Mutating a minibinder against bacterial cytidine deaminase

The target is a bacterial cytidine deaminase, or possibly one domain of it: MSGSDEETRRLLDAAADARRRAVAPYSRFRVGAALEDAEGNVWTGANVESSSFGLSICAERVALFKALSEGVRSFRRIAIAAHGKGLVPPCGACRQVLQDHAPGIEVILYDPRSGEREVTTLEVLYPSPFGHGALGGEEGE

The starting minibinder is: GFEEMLRRARARSRRHLRRLARYLEAQNRALAEEGDDEEDRANIRENAMFIDLLKGYLRGDPALGAEARRRYDAFSPEERAEADRVFRILTA

Backbone model:
Amino acid sequence: MSGSDEETRRLLDAAADARRRAVAPYSRFRVGAALEDAEGNVWTGANVESSSFGLSICAERVALFKALSEGVRSFRRIAIAAHGKGLVPPCGACRQVLQDHAPGIEVILYDPRSGEREVTTLEVLYPSPFGHGALGGEEGE
Amino acid sequence: GFEEMLRRARARSRRHLRRLARYLEAQNRALAEEGDDEEDRANIRENAMFIDLLKGYLRGDPALGAEARRRYDAFSPEERAEADRVFRILTA
Repeated sequence: MSGSDEETRRLLDAAADARRRAVAPYSRFRVGAALEDAEGNVWTGANVESSSFGLSICAERVALFKALSEGVRSFRRIAIAAHGKGLVPPCGACRQVLQDHAPGIEVILYDPRSGEREVTTLEVLYPSPFGHGALGGEEGE
Repeated sequence: GFEEMLRRARARSRRHLRRLARYLEAQNRALAEEGDDEEDRANIRENAMFIDLLKGYLRGDPALGAEARRRYDAFSPEERAEADRVFRILTA
């Protein structure tokens, strides 16, 4: 238990540290993500903005794409660090991509400024209508 | 540095620089409404320096140019490095 608490603190610190490296000159809204894989390795990302609308990439996707590009396929949890009025959940695009590659992942929303945190799941944040689409060739259920 | 930021501004059209100045002013209004921590205040100070630089150039106003330099020189080395990076992106 105390080792698990220490691992959680390290994950939150990694997300907070990554947040400081965000490249967000347009919004000034910095987000960091720390993604823990099934082996306990941590993959970090920070949001990167572009002058072209829609080309910006969220911290969560940066972290996830890094891990995926290295062949990692199994994930335990992701910590998302941002300063806000309250905790900042992943955007819709990030929820969908996490659902595609890390269904059921535990999500920790964290504000390093206040110390506030909330542990939740992707299922709570993004109840997928595609869950009804578990029709993949199983006719007759 | 500050001199490189001036060179970059001079390389952009006046229309682009006017749009950029208006954008930064709008960003500062939004930050002032929402932000109350040091990071938000630092962002506001950075934008204020950029705005003075751009308007000083656009208007031919040496007092605004001098104010922009004064703000830049008051930044820490880390803040100046950040401002340099941000301005390069905004004027790319």

Every structure and every change in binding described here comes from computation, not from measurement.

What happens when the binder takes the mutations E33Y, in helix 2, and D37Y, in the following loop? The parent sequence, meaning the best design so far, has no reliable placement on the target, so neither acid has known contacts.

Result: Computed binding goes down, and both mutations are dropped. The variant cannot be placed reliably either, so no contact explains the loss.

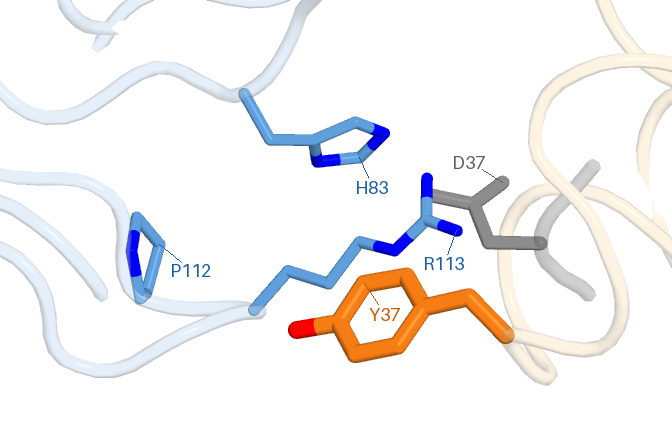
Binder mutation D37Y, with the old side chain in gray, the new one in orange, and target H83, P112 and R113 in blue. Only one of the repeated predictions is pictured each time, with dashes for its possible hydrogen bonds; the description keeps to bonds found in a majority of the models.

What does Y23N do, trading a ring in binder helix 2 for a small amide? The tyrosine's contacts are uncertain.

Result: Predicted affinity is about the same, and the binder's position remains unresolved. The parent sequence keeps Y23.

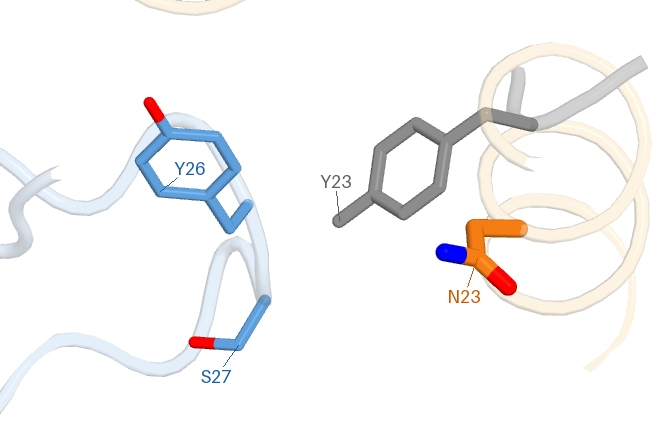
Binder mutation Y23N, with target Y26 and S27.

How does the binder respond to D36K in the loop together with E46G in helix 3? Neither acid can be assigned a partner on the target.

Result: The variant is predicted to bind more weakly and is set aside, still without a dependable pose. Lost negative charge or a helix loosened by glycine could be responsible.

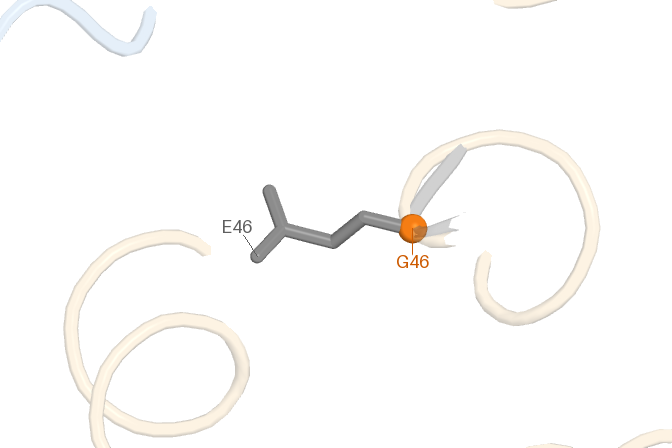
Binder mutation E46G, with the old binder laid onto the new pose and no target residue near enough to draw.

What if binder Y23, its contacts still unknown, loses only its hydroxyl through Y23F?

Result: Computed binding goes up, and Y23F enters the parent sequence. The binder now has a well-defined pose, with F23 resting against target Y26. Since asparagine made little difference, the site probably prefers a nonpolar ring to a side chain with a polar tip.

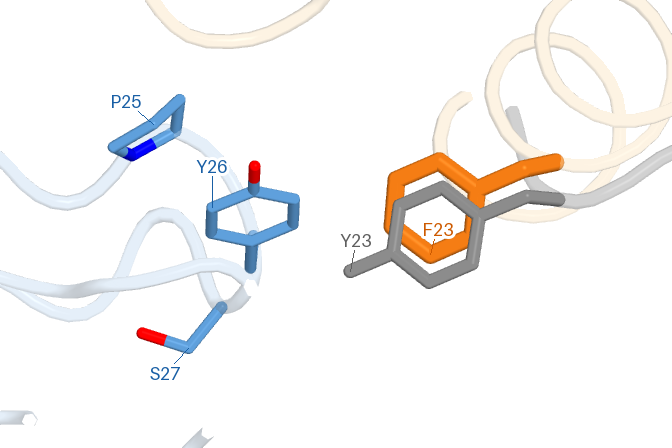
Binder mutation Y23F, with target P25, Y26 and S27.

What follows from E39T in binder helix 3, where the glutamate forms a salt bridge with target R19?

Result: Predicted affinity is far lower, and the pose becomes uncertain, so E39 stays. Threonine is short and neutral, and presumably cannot stand in for an acid facing arginine.

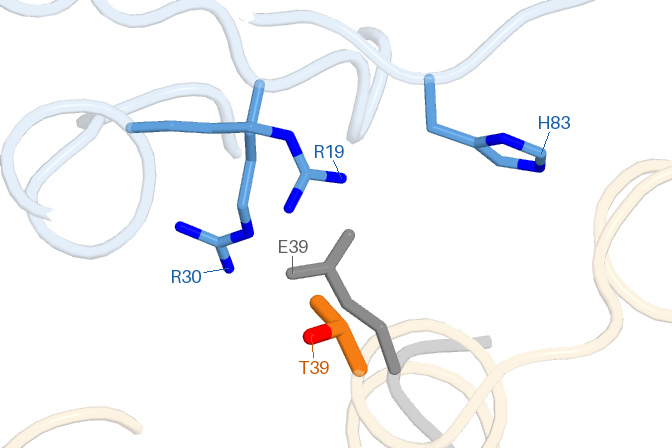
Binder mutation E39T, with target R19, R30 and H83.

The binder's loop residue D37 pairs with target R113. What is the effect of D37L?

Result: The modelled interface deteriorates, and the binder no longer docks convincingly. Leucine cannot form a salt bridge, which is the likely cost. D37 is retained.

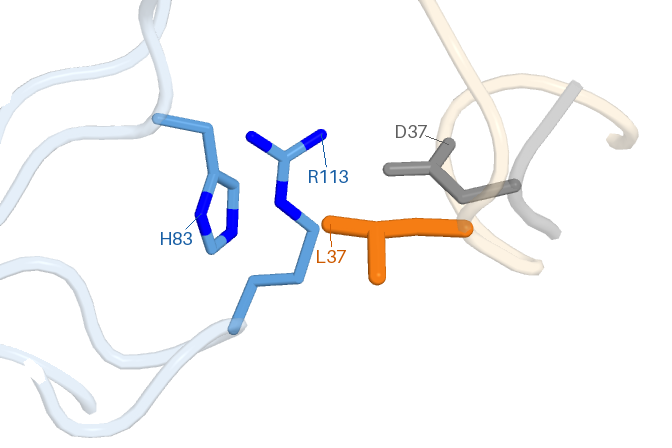
Binder mutation D37L, with target H83 and R113.

How do F23I and E46Q fare together? In the parent sequence, F23 lies against target Y26, and E46 makes a salt bridge with target R28.

Result: Computed binding goes down, no clear pose remains, and neither mutation is kept. Losing the ring or the charge could each matter, but this round cannot separate them.

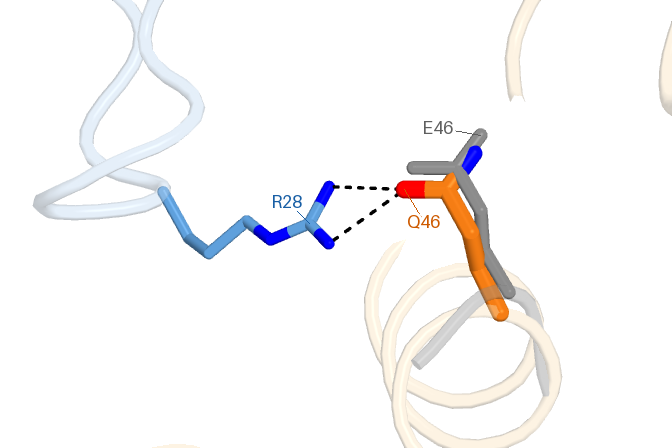
Binder mutation E46Q, with target R28.

What comes of V86N in binder helix 5, where valine only grazes target P25 and R28?

Result: The design is predicted to bind far more tightly, and V86N is carried forward. N86 sits against target P25. Nearby, binder R85 now meets target V23, while binder I89 contacts target P25 and makes a backbone hydrogen bond to target Y26. Asparagine seems to let this whole stretch of helix settle onto the target loop.

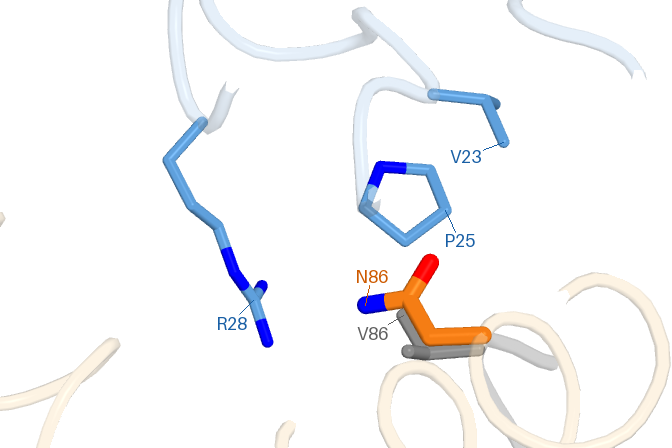
Binder mutation V86N, with target V23, P25 and R28.

What if binder helix 3 takes both D40I and N43D? D40 has no lasting contact with the target, while N43 leans on target R28.

Result: Predicted affinity is higher, and both mutations join the parent sequence. D43 keeps the packing and adds salt bridges to target R28 and R30, and binder E39 now lies against target R30. I40 finds no steady partner. The new charge pairs are the likelier cause, although N43D is not tested alone.

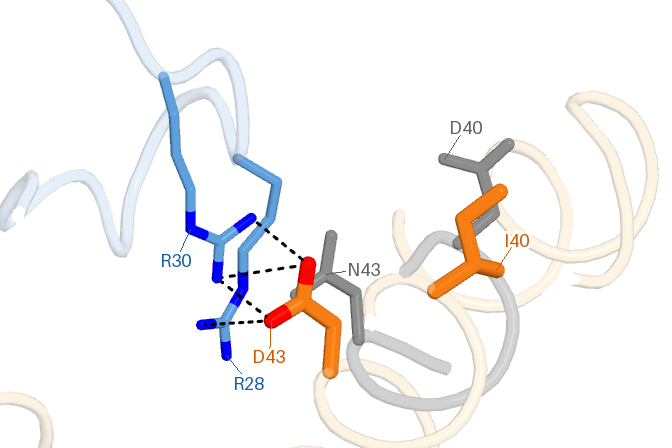
Binder mutations N43D and D40I, with target R28 and R30.

In binder helix 5, L90 nestles against target P25 and Y26. What does L90K do?

Result: Computed binding goes down sharply, so L90 stays. K90 touches target P25 and hydrogen-bonds to its backbone, but leaves target Y26 and brings a positive charge near target R28. Binder Q27 loses its hydrogen bonds to target P25 and R28, and binder L31 loses contact with that arginine. Repulsion and lost packing probably outweigh a new salt bridge between binder E34 and target R113.

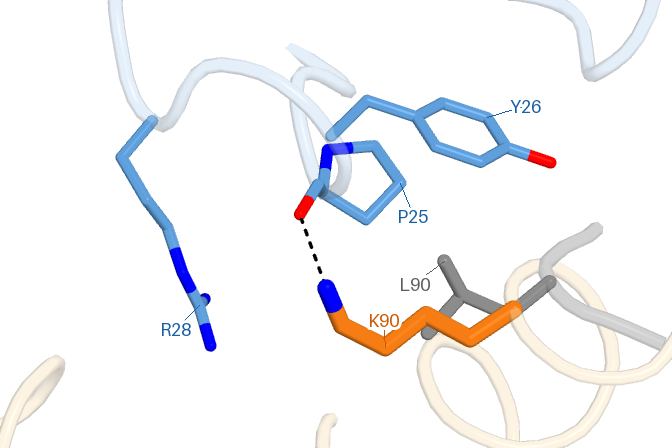
Binder mutation L90K, with target P25, Y26 and R28.

What about A30R in binder helix 2 combined with R85M in helix 5? A30 makes no consistent target contact, and R85 rests on target V23.

Result: The modelled interface improves, and both mutations are adopted. The binder's new R30 just brushes target Y26 and S27, while M85 keeps the contact with target V23. Methionine may suit that nonpolar valine better than arginine does, but either mutation could supply the gain.

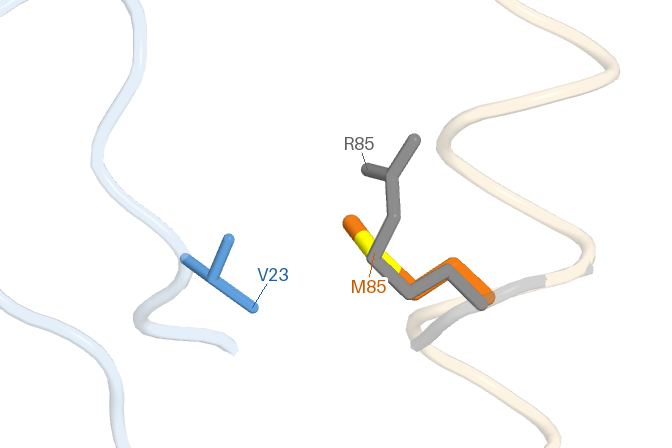
Binder mutation R85M, with target V23.

How does the binder take D43Y together with A92Q at its tail? D43 lies against target R28 and forms salt bridges with target R28 and R30, while A92 scarcely reaches target S51.

Result: It is predicted to bind more weakly, and the pair is discarded. Y43 contacts both arginines and hydrogen-bonds to target R30, and Q92 settles against target S51. These contacts apparently fail to repay the lost salt bridges, though the two mutations are not tested separately.

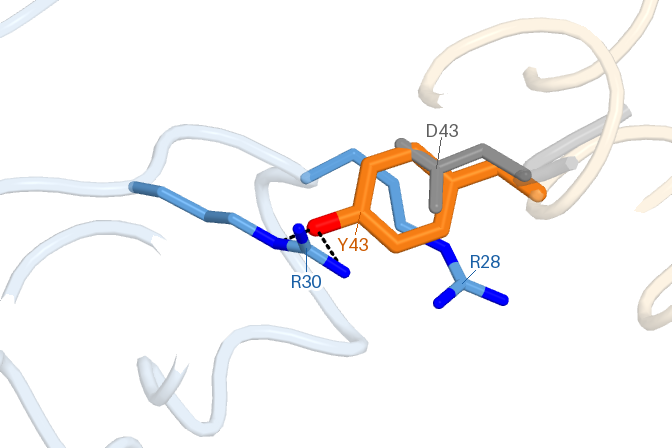
Binder mutation D43Y, with target R28 and R30.

Binder N86 sits against target P25. What happens when N86R puts a long, positive side chain there?

Result: Predicted affinity is lower, and N86 remains. R86 hydrogen-bonds to the backbone of target P25 and contacts both P25 and the like-charged target R28. Binder E82 gains a salt bridge to that arginine, but binder Q27 and L31 lose their hold on it, and Q27 also loses its bond to target P25. The added positive charge likely disturbs this network.

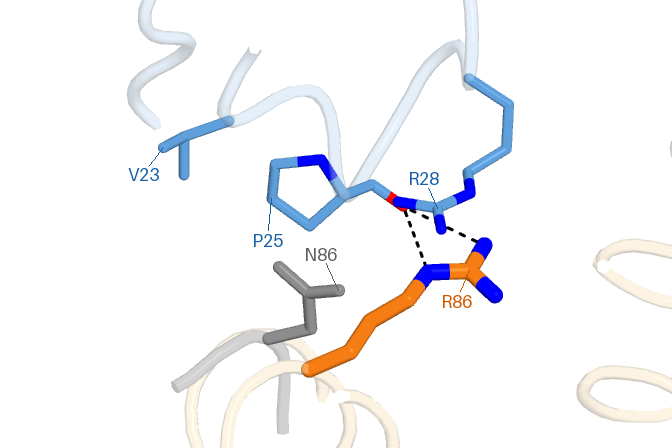
Binder mutation N86R, with target V23, P25 and R28.

What do F23H and L90F do in combination? Binder F23 and L90 both touch target Y26, and L90 also meets target P25.

Result: The modelled interface deteriorates, leaving the parent sequence as it is. H23 hydrogen-bonds to the backbone of target Y26 in place of the earlier packing, while F90 keeps leucine's partners. A polar ring at 23 may be unfavorable, as tyrosine suggests, but extra bulk at 90 could also contribute.

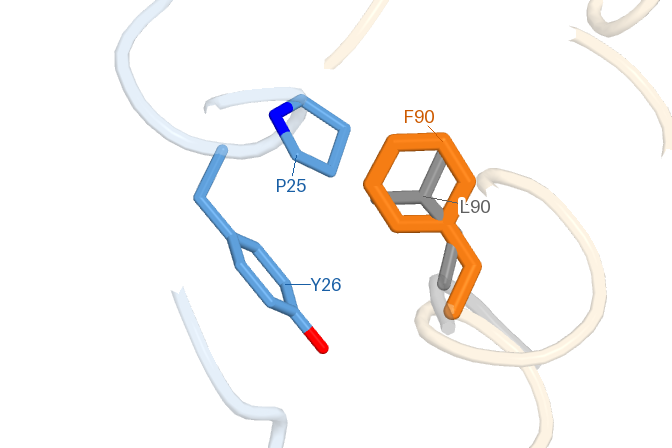
Binder mutation L90F, with target P25 and Y26.

What is the effect of shortening a side chain in binder helix 5 with I89V? I89 lies against target P25 and Y26 and makes a backbone hydrogen bond to the latter.

Result: Computed binding is essentially unchanged, and the parent sequence keeps I89. V89 preserves those contacts and also touches target S50, suggesting that either branched, nonpolar side chain fits.

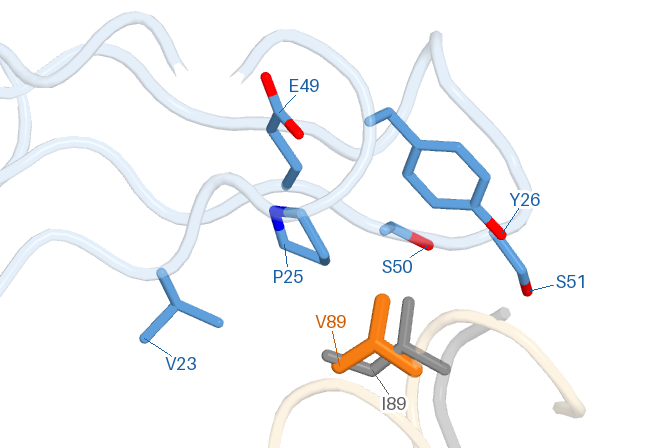
Binder mutation I89V, with target V23, P25, Y26, E49, S50 and S51.

What if L90E places an acid where the binder's leucine meets target P25 and Y26?

Result: The variant is predicted to bind far more weakly and is rejected. E90 stays on target P25 but loses Y26. Because both lysine and glutamate fare badly, the position probably needs nonpolar packing that neither charged residue supplies.

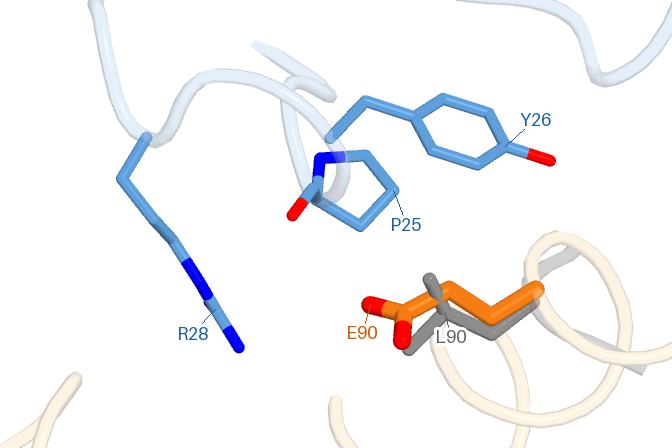
Binder mutation L90E, with target P25, Y26 and R28.

How does N86R behave alongside L90S? In the parent sequence, N86 contacts target P25, and L90 contacts target P25 and Y26.

Result: Predicted affinity is much lower, and neither mutation is kept. R86 still meets target P25 but lies near the positive charges of target R28 and R30. S90 hardly reaches target Y26, and binder Q27 loses its hydrogen bond to the backbone of target P25. The drop exceeds that of N86R alone, so removing leucine likely adds to the damage.

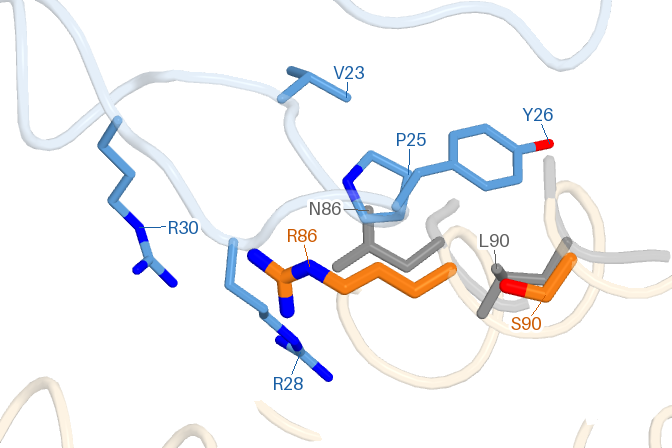
Binder mutations N86R and L90S, with target V23, P25, Y26, R28 and R30.

Binder E39 now forms salt bridges with target R19 and R30 and rests against the latter. What does E39Y bring?

Result: Computed binding goes down steeply, and E39 is retained. Y39 instead lies against target R20 and hydrogen-bonds to it, while binder E34 gains a backbone hydrogen bond to target R113. As with threonine, the missing negative charge is the probable cause.

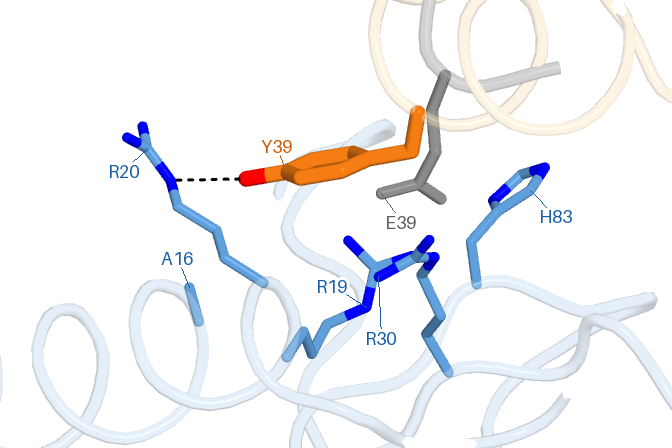
Binder mutation E39Y, with target A16, R19, R20, R30 and H83.

What happens in a round that combines D37E and M85F? Binder D37 forms a salt bridge with target R113, and M85 touches target V23.

Result: The modelled interface deteriorates, and both mutations are left out. E37 keeps the salt bridge and F85 still meets target V23, so the contacts do not explain the decline.

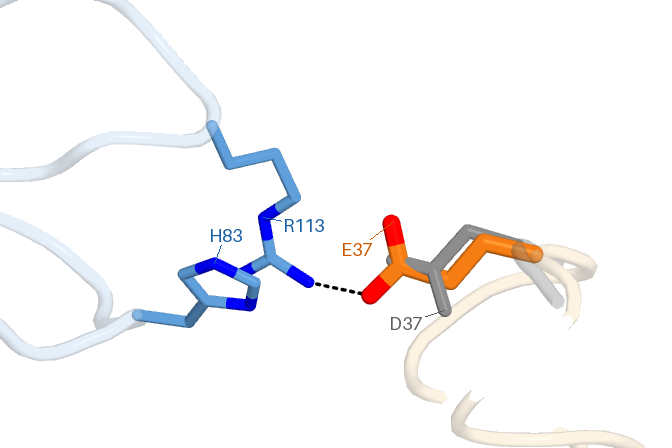
Binder mutation D37E, with target H83 and R113.

The best design overall carries Y23F, A30R, D40I, N43D, R85M and V86N. It has a confidently modelled interface and is predicted to bind far more tightly than the starting binder. Its sequence is: GFEEMLRRARARSRRHLRRLARFLEAQNRRLAEEGDDEEIRADIRENAMFIDLLKGYLRGDPALGAEARRRYDAFSPEERAEADMNFRILTA

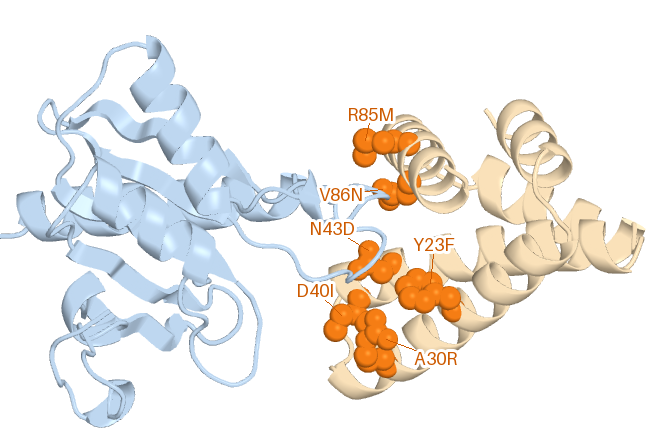
The whole final complex, with the target in pale blue, the binder in pale orange, and side chains that differ from the start as orange spheres.

What does this target want from a binder? The predictions favor acids facing its arginines: binder D37 with target R113, E39 with target R19 and R30, D43 with target R28 and R30, E46 with target R28, and E82 with target R30. Binder Q27 and N47 add hydrogen bonds to target R28, and binder L31 lies against it. Q27 also bonds to the backbone of target P25 and Y26.

Around target V23, P25 and Y26, the predictions favor mostly nonpolar binder side chains: phenylalanine at 23, methionine at 85, isoleucine or valine at 89, and leucine at 90. The exception is 86, where asparagine outperforms valine and arginine. Support for M85 and D43 is less direct, since those positions change only alongside others.

The predictions disfavor removing the acids at binder positions 37 and especially 39, placing either charge at 90, and bringing a positive side chain close to target R28 from 86 or 90.